The binder covers a patch of strands, loops and helix on an ATP-cone domain-containing protein from the Patescibacteria group. On this surface, valine and methionine side chains lie alongside lysines, a glutamate and exposed backbone. The binder is a nanobody that reaches the patch through its three binding loops, CDR1, CDR2 and CDR3.

Target sequence: MYKVEKKDGTLEDFDRGKIINGAARAGASPEEAEKIADAIETWLPTAAKDNVVNSMVIRTKGLEVFRSLNPEAAAKFESYKKPEA

Starting nanobody: QVQLQESGGGLVQPGGSLRLSCAASGRTSSDYFMGWFRQAPGKGREFVASIYSVGGSTDYTDSVKGRFTISRDNAKNTMYLQMNNLKPEDTATYYCARTDPPGVSMRASGYDHWGQGTQVTVSS

The two are predicted to dock like this:
Amino acid sequence: MYKVEKKDGTLEDFDRGKIINGAARAGASPEEAEKIADAIETWLPTAAKDNVVNSMVIRTKGLEVFRSLNPEAAAKFESYKKPEA
Amino acid sequence: QVQLQESGGGLVQPGGSLRLSCAASGRTSSDYFMGWFRQAPGKGREFVASIYSVGGSTDYTDSVKGRFTISRDNAKNTMYLQMNNLKPEDTATYYCARTDPPGVSMRASGYDHWGQGTQVTVSS
Repeated sequence: MYKVEKKDGTLEDFDRGKIINGAARAGASPEEAEKIADAIETWLPTAAKDNVVNSMVIRTKGLEVFRSLNPEAAAKFESYKKPEA
Repeated sequence: QVQLQESGGGLVQPGGSLRLSCAASGRTSSDYFMGWFRQAPGKGREFVASIYSVGGSTDYTDSVKGRFTISRDNAKNTMYLQMNNLKPEDTATYYCARTDPPGVSMRASGYDHWGQGTQVTVSS
């Protein structure tokens, strides 16, 4: 249904599992990761343009949700995160 | 409303350089892409480069990688495209564009605000 615009310009299908795995790698608990994925899926219809959304936009939304759930863990993750193309 | 104005276009010889500027004015958000697109006669508008406001991630079309550099000066609310080693196939009208909201970075249909364009002509 939704596609993700990747850094190399290719499109992938949106995959909730990738959101959960990414959140876990950022330090989210399993419960927090599920909540992040839920929030992203609920928000996708408002963010997508022609059913496409850029991966950095998804990451920005995910981090916003993570901050609301666990401010300390999100702050720790942000101190090490490197936004690279 | 956001208004965009390109400048810096012109006529250059192959191998030359130009720097395009895109000054933005009006109400701005903190979460957006800005991008450069170009349109040559008889062709559609094609993606050249983009920069994301959050973290500064950049993307380029393959044909300009290593030759063009997109950058942004937040204090001046201005985006730049440094174009080096210009080739005849770079001849086009160059447009700056901005998303609102961000959505996508490399698709013209995802951009909400557009400048009027500046002509770049690469010819001997």

All structures and binding effects here are computed, and only experiments could confirm them. Residues are numbered sequentially along each chain, with no antibody numbering scheme. Mutations are always in the binder, and each design is made from and compared with the running best, initially the starting nanobody.

## Design 1

Q: In CDR3, P101 and G110 hydrogen-bond through their backbones to target K49, and P101 also rests against it. What do P101Q and G110Y do together?

A: Computed binding goes down sharply, and no reliable pose emerges. Replacing a rigid proline and a flexible glycine may reshape the loop, but their effects cannot be separated.

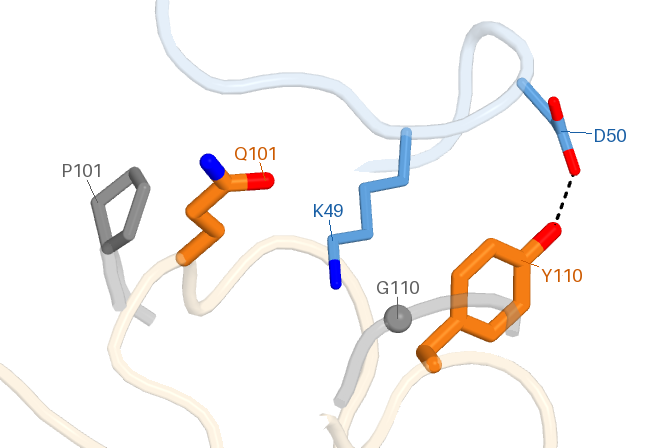
P101Q and G110Y near target K49 and D50, with old side chains gray, new ones orange and target residues blue. Only one of the repeated predictions is pictured each time, with dashes for its possible hydrogen bonds; the text goes by what most predictions agree on, which may be fewer bonds.

## Design 2

Q: CDR3's D100 only grazes target K49, while P102 lies against target V57. How does D100H with P102D fare?

A: It gives a large predicted loss. The binder's placement becomes uncertain. A charge beside nonpolar V57 is plausibly costly, though D100H may contribute.

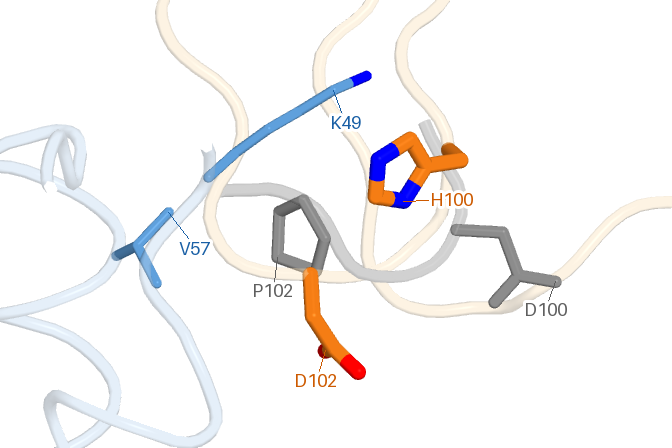
D100H and P102D with target K49 and V57.

## Design 3

Q: G103 in CDR3 forms a backbone-to-backbone hydrogen bond with target N54. What follows from G103D?

A: Predicted binding is greatly reduced. There is no dependable pose to inspect, but a carboxylate so near the target's backbone may lose water without finding a partner.

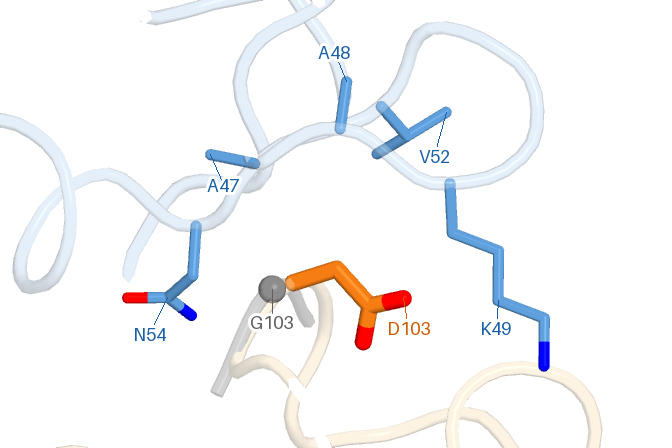
G103D among target A47, A48, K49, V52 and N54.

## Design 4

Q: T99 and D100 of CDR3 each just brush target K49. What is the effect of T99L plus D100G?

A: The predicted loss is large, and the complex cannot be modelled with confidence. Such faint contacts do not explain this; one or both residues may support the loop's shape.

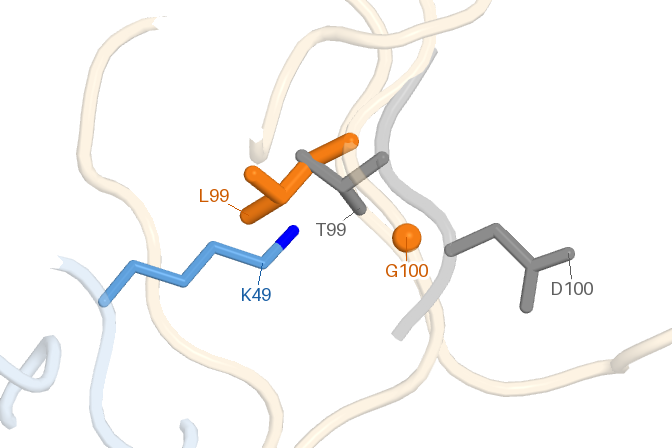
T99L and D100G laid onto the earlier design's pose beside target K49.

## Design 5

Q: Binder P101 leans on target K49 and bonds to it through the backbone. What happens with P101A?

A: Predicted binding is essentially unchanged, and the mutation is not kept. A101 hardly reaches K49. Binder G110 and D112 lose their bonds to that lysine and P102 leaves target V57, while binder V104 gains contact with K49. The polar links to K49 therefore seem dispensable.

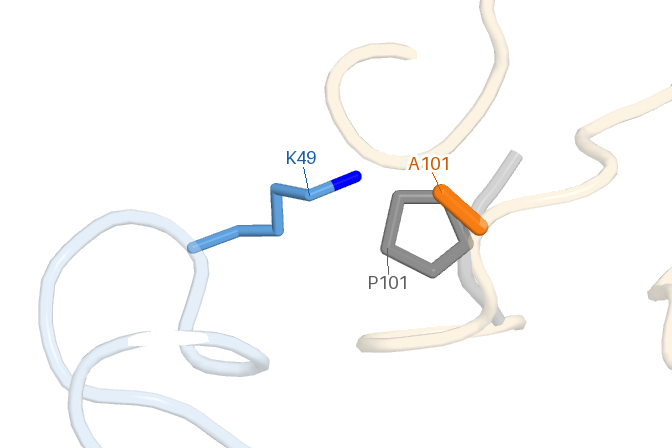
P101A next to target K49.

## Design 6

Q: Y52 in CDR2 sits against M56 and V57 on a target helix. What does removing its hydroxyl with Y52F do?

A: Computed binding goes down. F52 keeps those contacts and adds target T60, so the contacts do not explain the loss. The hydroxyl may suit a partly water-exposed edge.

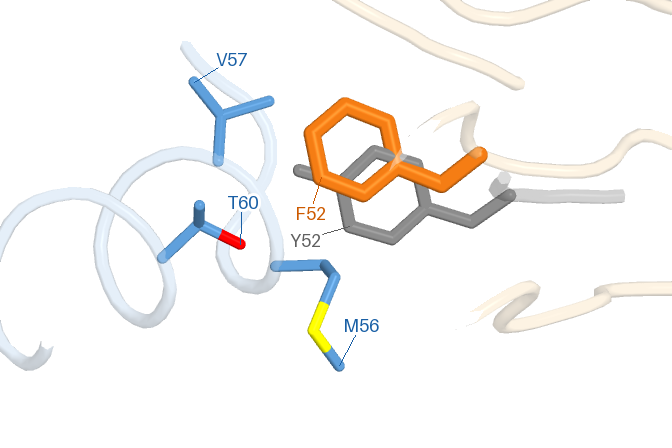
Y52F facing target M56, V57 and T60.

## Design 7

Q: The backbone of binder G110 hydrogen-bonds to target K49. How does G110K compare?

A: It brings a predicted loss, with no trustworthy pose. The new lysine might repel K49, or the loop may need glycine's flexibility here, which would also fit design 1.

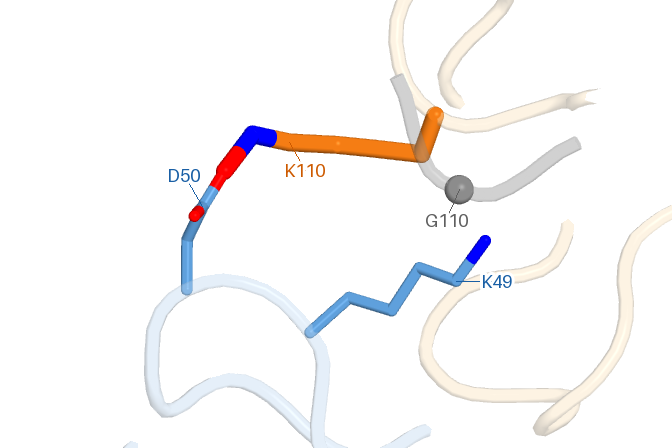
G110K near target K49 and D50.

## Design 8

Q: Y52W puts a larger ring where the binder's tyrosine meets target M56 and V57. What is the result?

A: Predicted binding is reduced. Like phenylalanine, tryptophan touches target M56, V57 and T60. The added contact again brings no benefit, suggesting that tyrosine's particular shape and polarity fit this helix better.

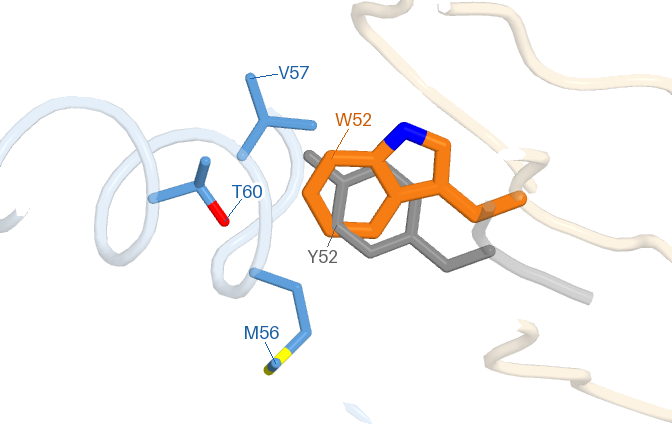
Y52W beside target M56, V57 and T60.

## Design 9

Q: Y52G removes the CDR2 side chain that covers target M56 and V57. How does the design respond?

A: Computed binding goes far down, and the pose is unresolved. Since the aromatic replacements cost less, a ring covering this nonpolar patch probably helps anchor the binder.

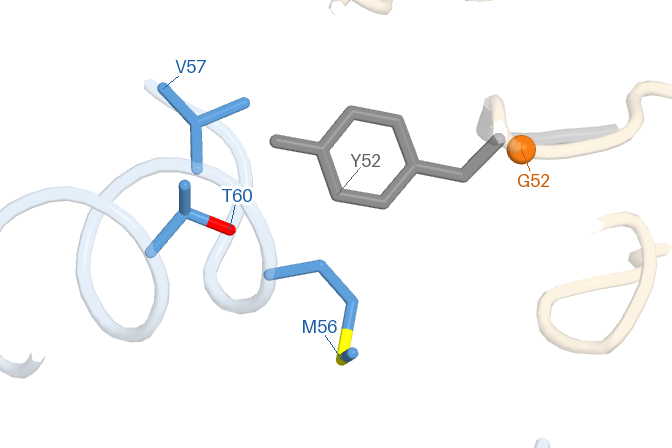
Y52G laid onto the earlier design's pose, with target M56, V57 and T60.

## Design 10

Q: S105 in CDR3 hydrogen-bonds to target E5 and N54 through its side chain, and to E5 through its backbone. What does S105N do?

A: The result is a predicted loss. N105 keeps the backbone bond and the bond to N54, but its side chain no longer bonds to E5, and binder M106 loses contact with target K7. The longer side chain may crowd this spot.

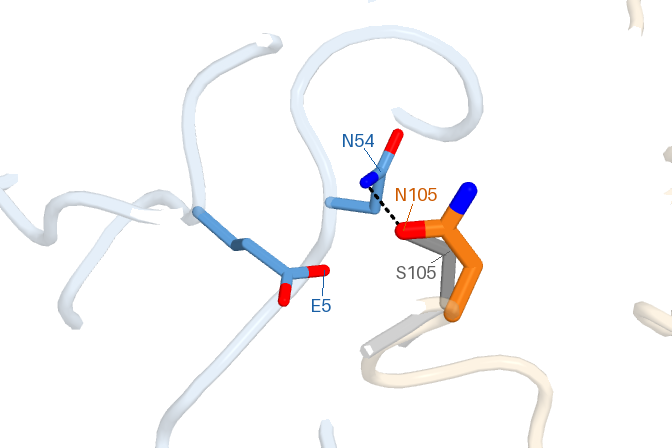
S105N with target E5 and N54.

## Design 11

Q: Binder G103 pairs its backbone with that of target N54. What comes of adding a branched side chain with G103V?

A: Computed binding stays about level, so the running best keeps glycine. V103 preserves the backbone bond and meets target A48 and K49, while binder V104 reaches target V53. The site apparently tolerates a modest nonpolar group far better than aspartate.

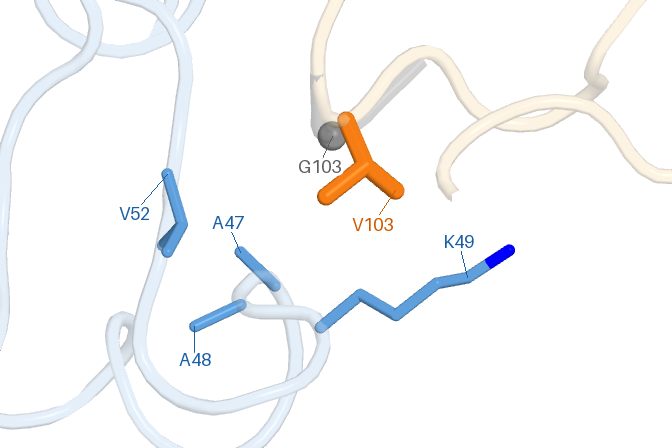
G103V among target A47, A48, K49 and V52.

## Design 12

Q: S105A removes the binder hydroxyl that bonds to target E5 and N54. What is the outcome?

A: Predicted binding is improved, and this design becomes the running best. A105 retains only the backbone bond to E5. Given the asparagine result, small size seems to matter more than side-chain hydrogen bonds, which may not repay the cost of stripping water from polar groups.

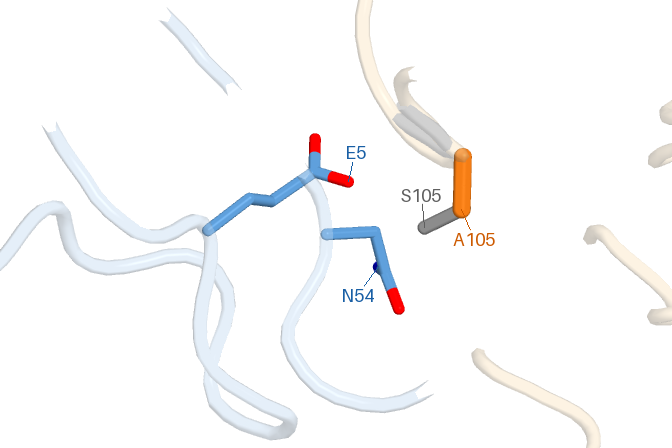
S105A beside target E5 and N54.

## Design 13

Q: With S105A carried forward, CDR3's V104 rests on V52 in a target strand. How does V104R fare?

A: Computed binding goes down. R104 touches target E5, L11 and V52, forms a salt bridge with E5 and bonds to the backbone of G9, while binder T99 gains a bond to target K49. However, binder G103 loses its backbone pairing with target N54, and binder S57 and T58 lose hydrogen bonds to target K7. The new arginine may displace the loop by competing with binder R107, which already engages E5, G9 and L11.

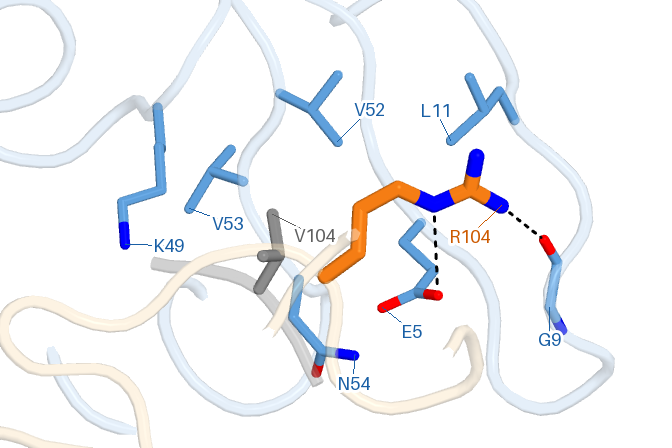
V104R with target residues including E5, G9, L11, V52 and N54.

## Design 14

Q: Binder G103 bonds to target N54, while M106 in the same loop lies on target E5 and G9 and makes a backbone bond to E5. What do G103W and M106K do together?

A: They give a predicted loss. W103 keeps its backbone bond and covers target A47, A48 and K49. K106 stays on E5 but trades contact with G9 for a bond to the backbone of target K7. Binder P101 and G110 lose their bonds to K49. Either the ring's bulk or a positive charge near K7 could be responsible.

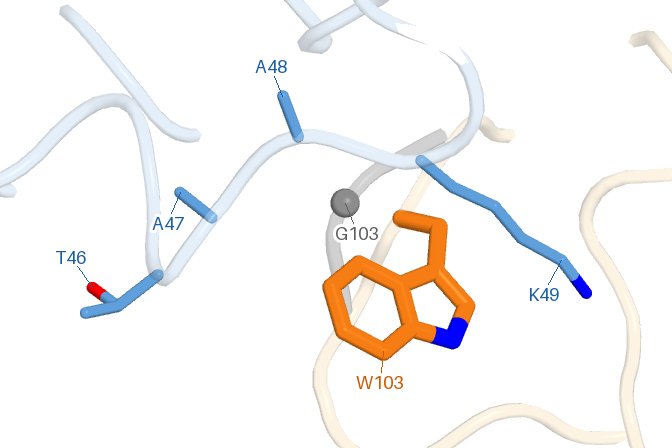
G103W against target T46, A47, A48 and K49.

## Design 15

Q: S57 in CDR2 hydrogen-bonds to target K7 and touches target M56, and binder G110 bonds to target K49. What follows from S57Q with G110T?

A: Predicted binding is sharply reduced. Q57 still touches M56, but its bond to K7 is gone, as are those from binder T58 and D59. Binder M106 also leaves target G9. T110 keeps its bond and settles against K49. A loosened hold on K7 is a plausible cause, though losing glycine at 110 may also matter.

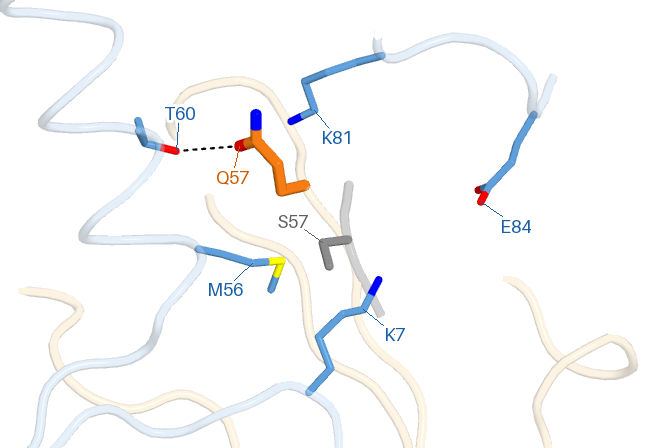
S57Q with target K7, M56, T60, K81 and E84.

## Design 16

Q: F33 in CDR1 lies against target N54 and V57, and binder G103 pairs with N54's backbone. What is the effect of F33Y plus G103D?

A: Computed binding goes down steeply, leaving no credible pose. G103D gives a similar result alone and could account for this one, so the effect of F33Y remains unknown.

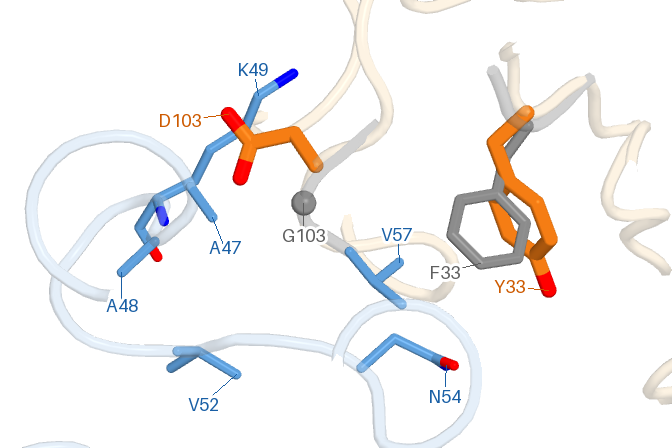
F33Y and G103D laid onto the earlier design's pose, with target residues including A47, K49, N54 and V57.

## Design 17

Q: In CDR3, M106 contacts target E5 and G9, with a backbone bond to E5, and D112 forms a salt bridge with target K49. How does M106Y with D112T fare?

A: It gives a predicted gain, and both mutations join the running best. Y106 keeps methionine's contacts and adds target K7, while T112 scarcely meets K49. Binder P101 and P102 now rest on target A47. Backbone bonds are lost from binder T58 to K7 and from P101 and G110 to K49. Broader packing may outweigh the lost polar contacts, but neither mutation can be credited alone.

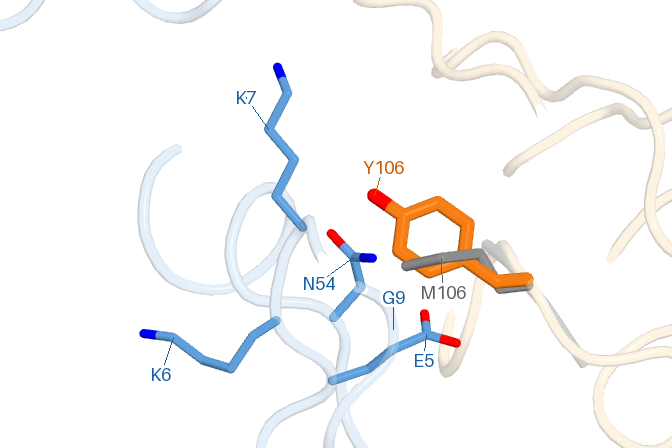
M106Y with target E5, K6, K7, G9 and N54.

## What this target wants

The best design overall carries S105A, M106Y and D112T. Its predicted binding is greatly improved over the start, and its interface is modelled with confidence.

Final nanobody: QVQLQESGGGLVQPGGSLRLSCAASGRTSSDYFMGWFRQAPGKGREFVASIYSVGGSTDYTDSVKGRFTISRDNAKNTMYLQMNNLKPEDTATYYCARTDPPGVAYRASGYTHWGQGTQVTVSS

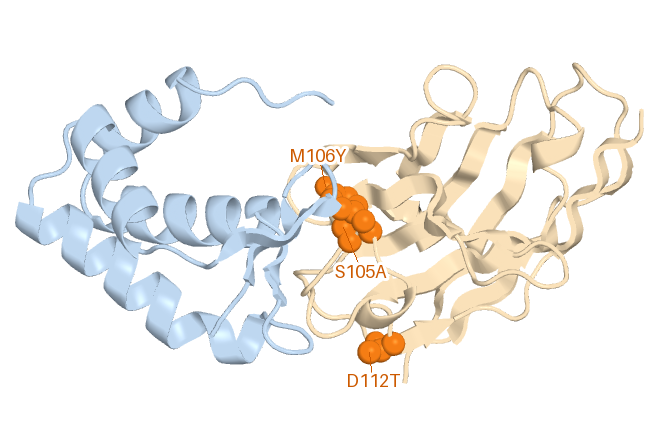
The whole final complex, with the target pale blue, the binder pale orange and side chains that differ from the start as orange spheres.

The predictions favor a CDR3 whose backbone lies close to the target, with G103 bonding to target A47 and N54, and positions 105 and 106 to target E5. They favor glycine or valine at 103, valine over arginine at 104, and a small alanine at 105. Tyrosine at 106 covers target E5, K7 and G9, though its support comes only in combination with D112T. Binder R107 supplies the positive partner for E5, and P101 and P102 provide nonpolar contact with A47.

On the target helix bearing M56, V57 and T60, the predictions favor aromatic cover from binder F33 and Y52, with tyrosine preferred to every replacement tried at 52. Binder V54 and S57 add contact there, and D59 pairs with target K7.

The computed results argue against aspartate at binder position 103, asparagine at 105 and lysine at 110. Paired mutations also suggest caution with other replacements of G110 and with changes across 99 to 102, although P101A alone is tolerated. Polar bonds to target K49 appear optional, and extra contacts alone do not ensure a predicted gain.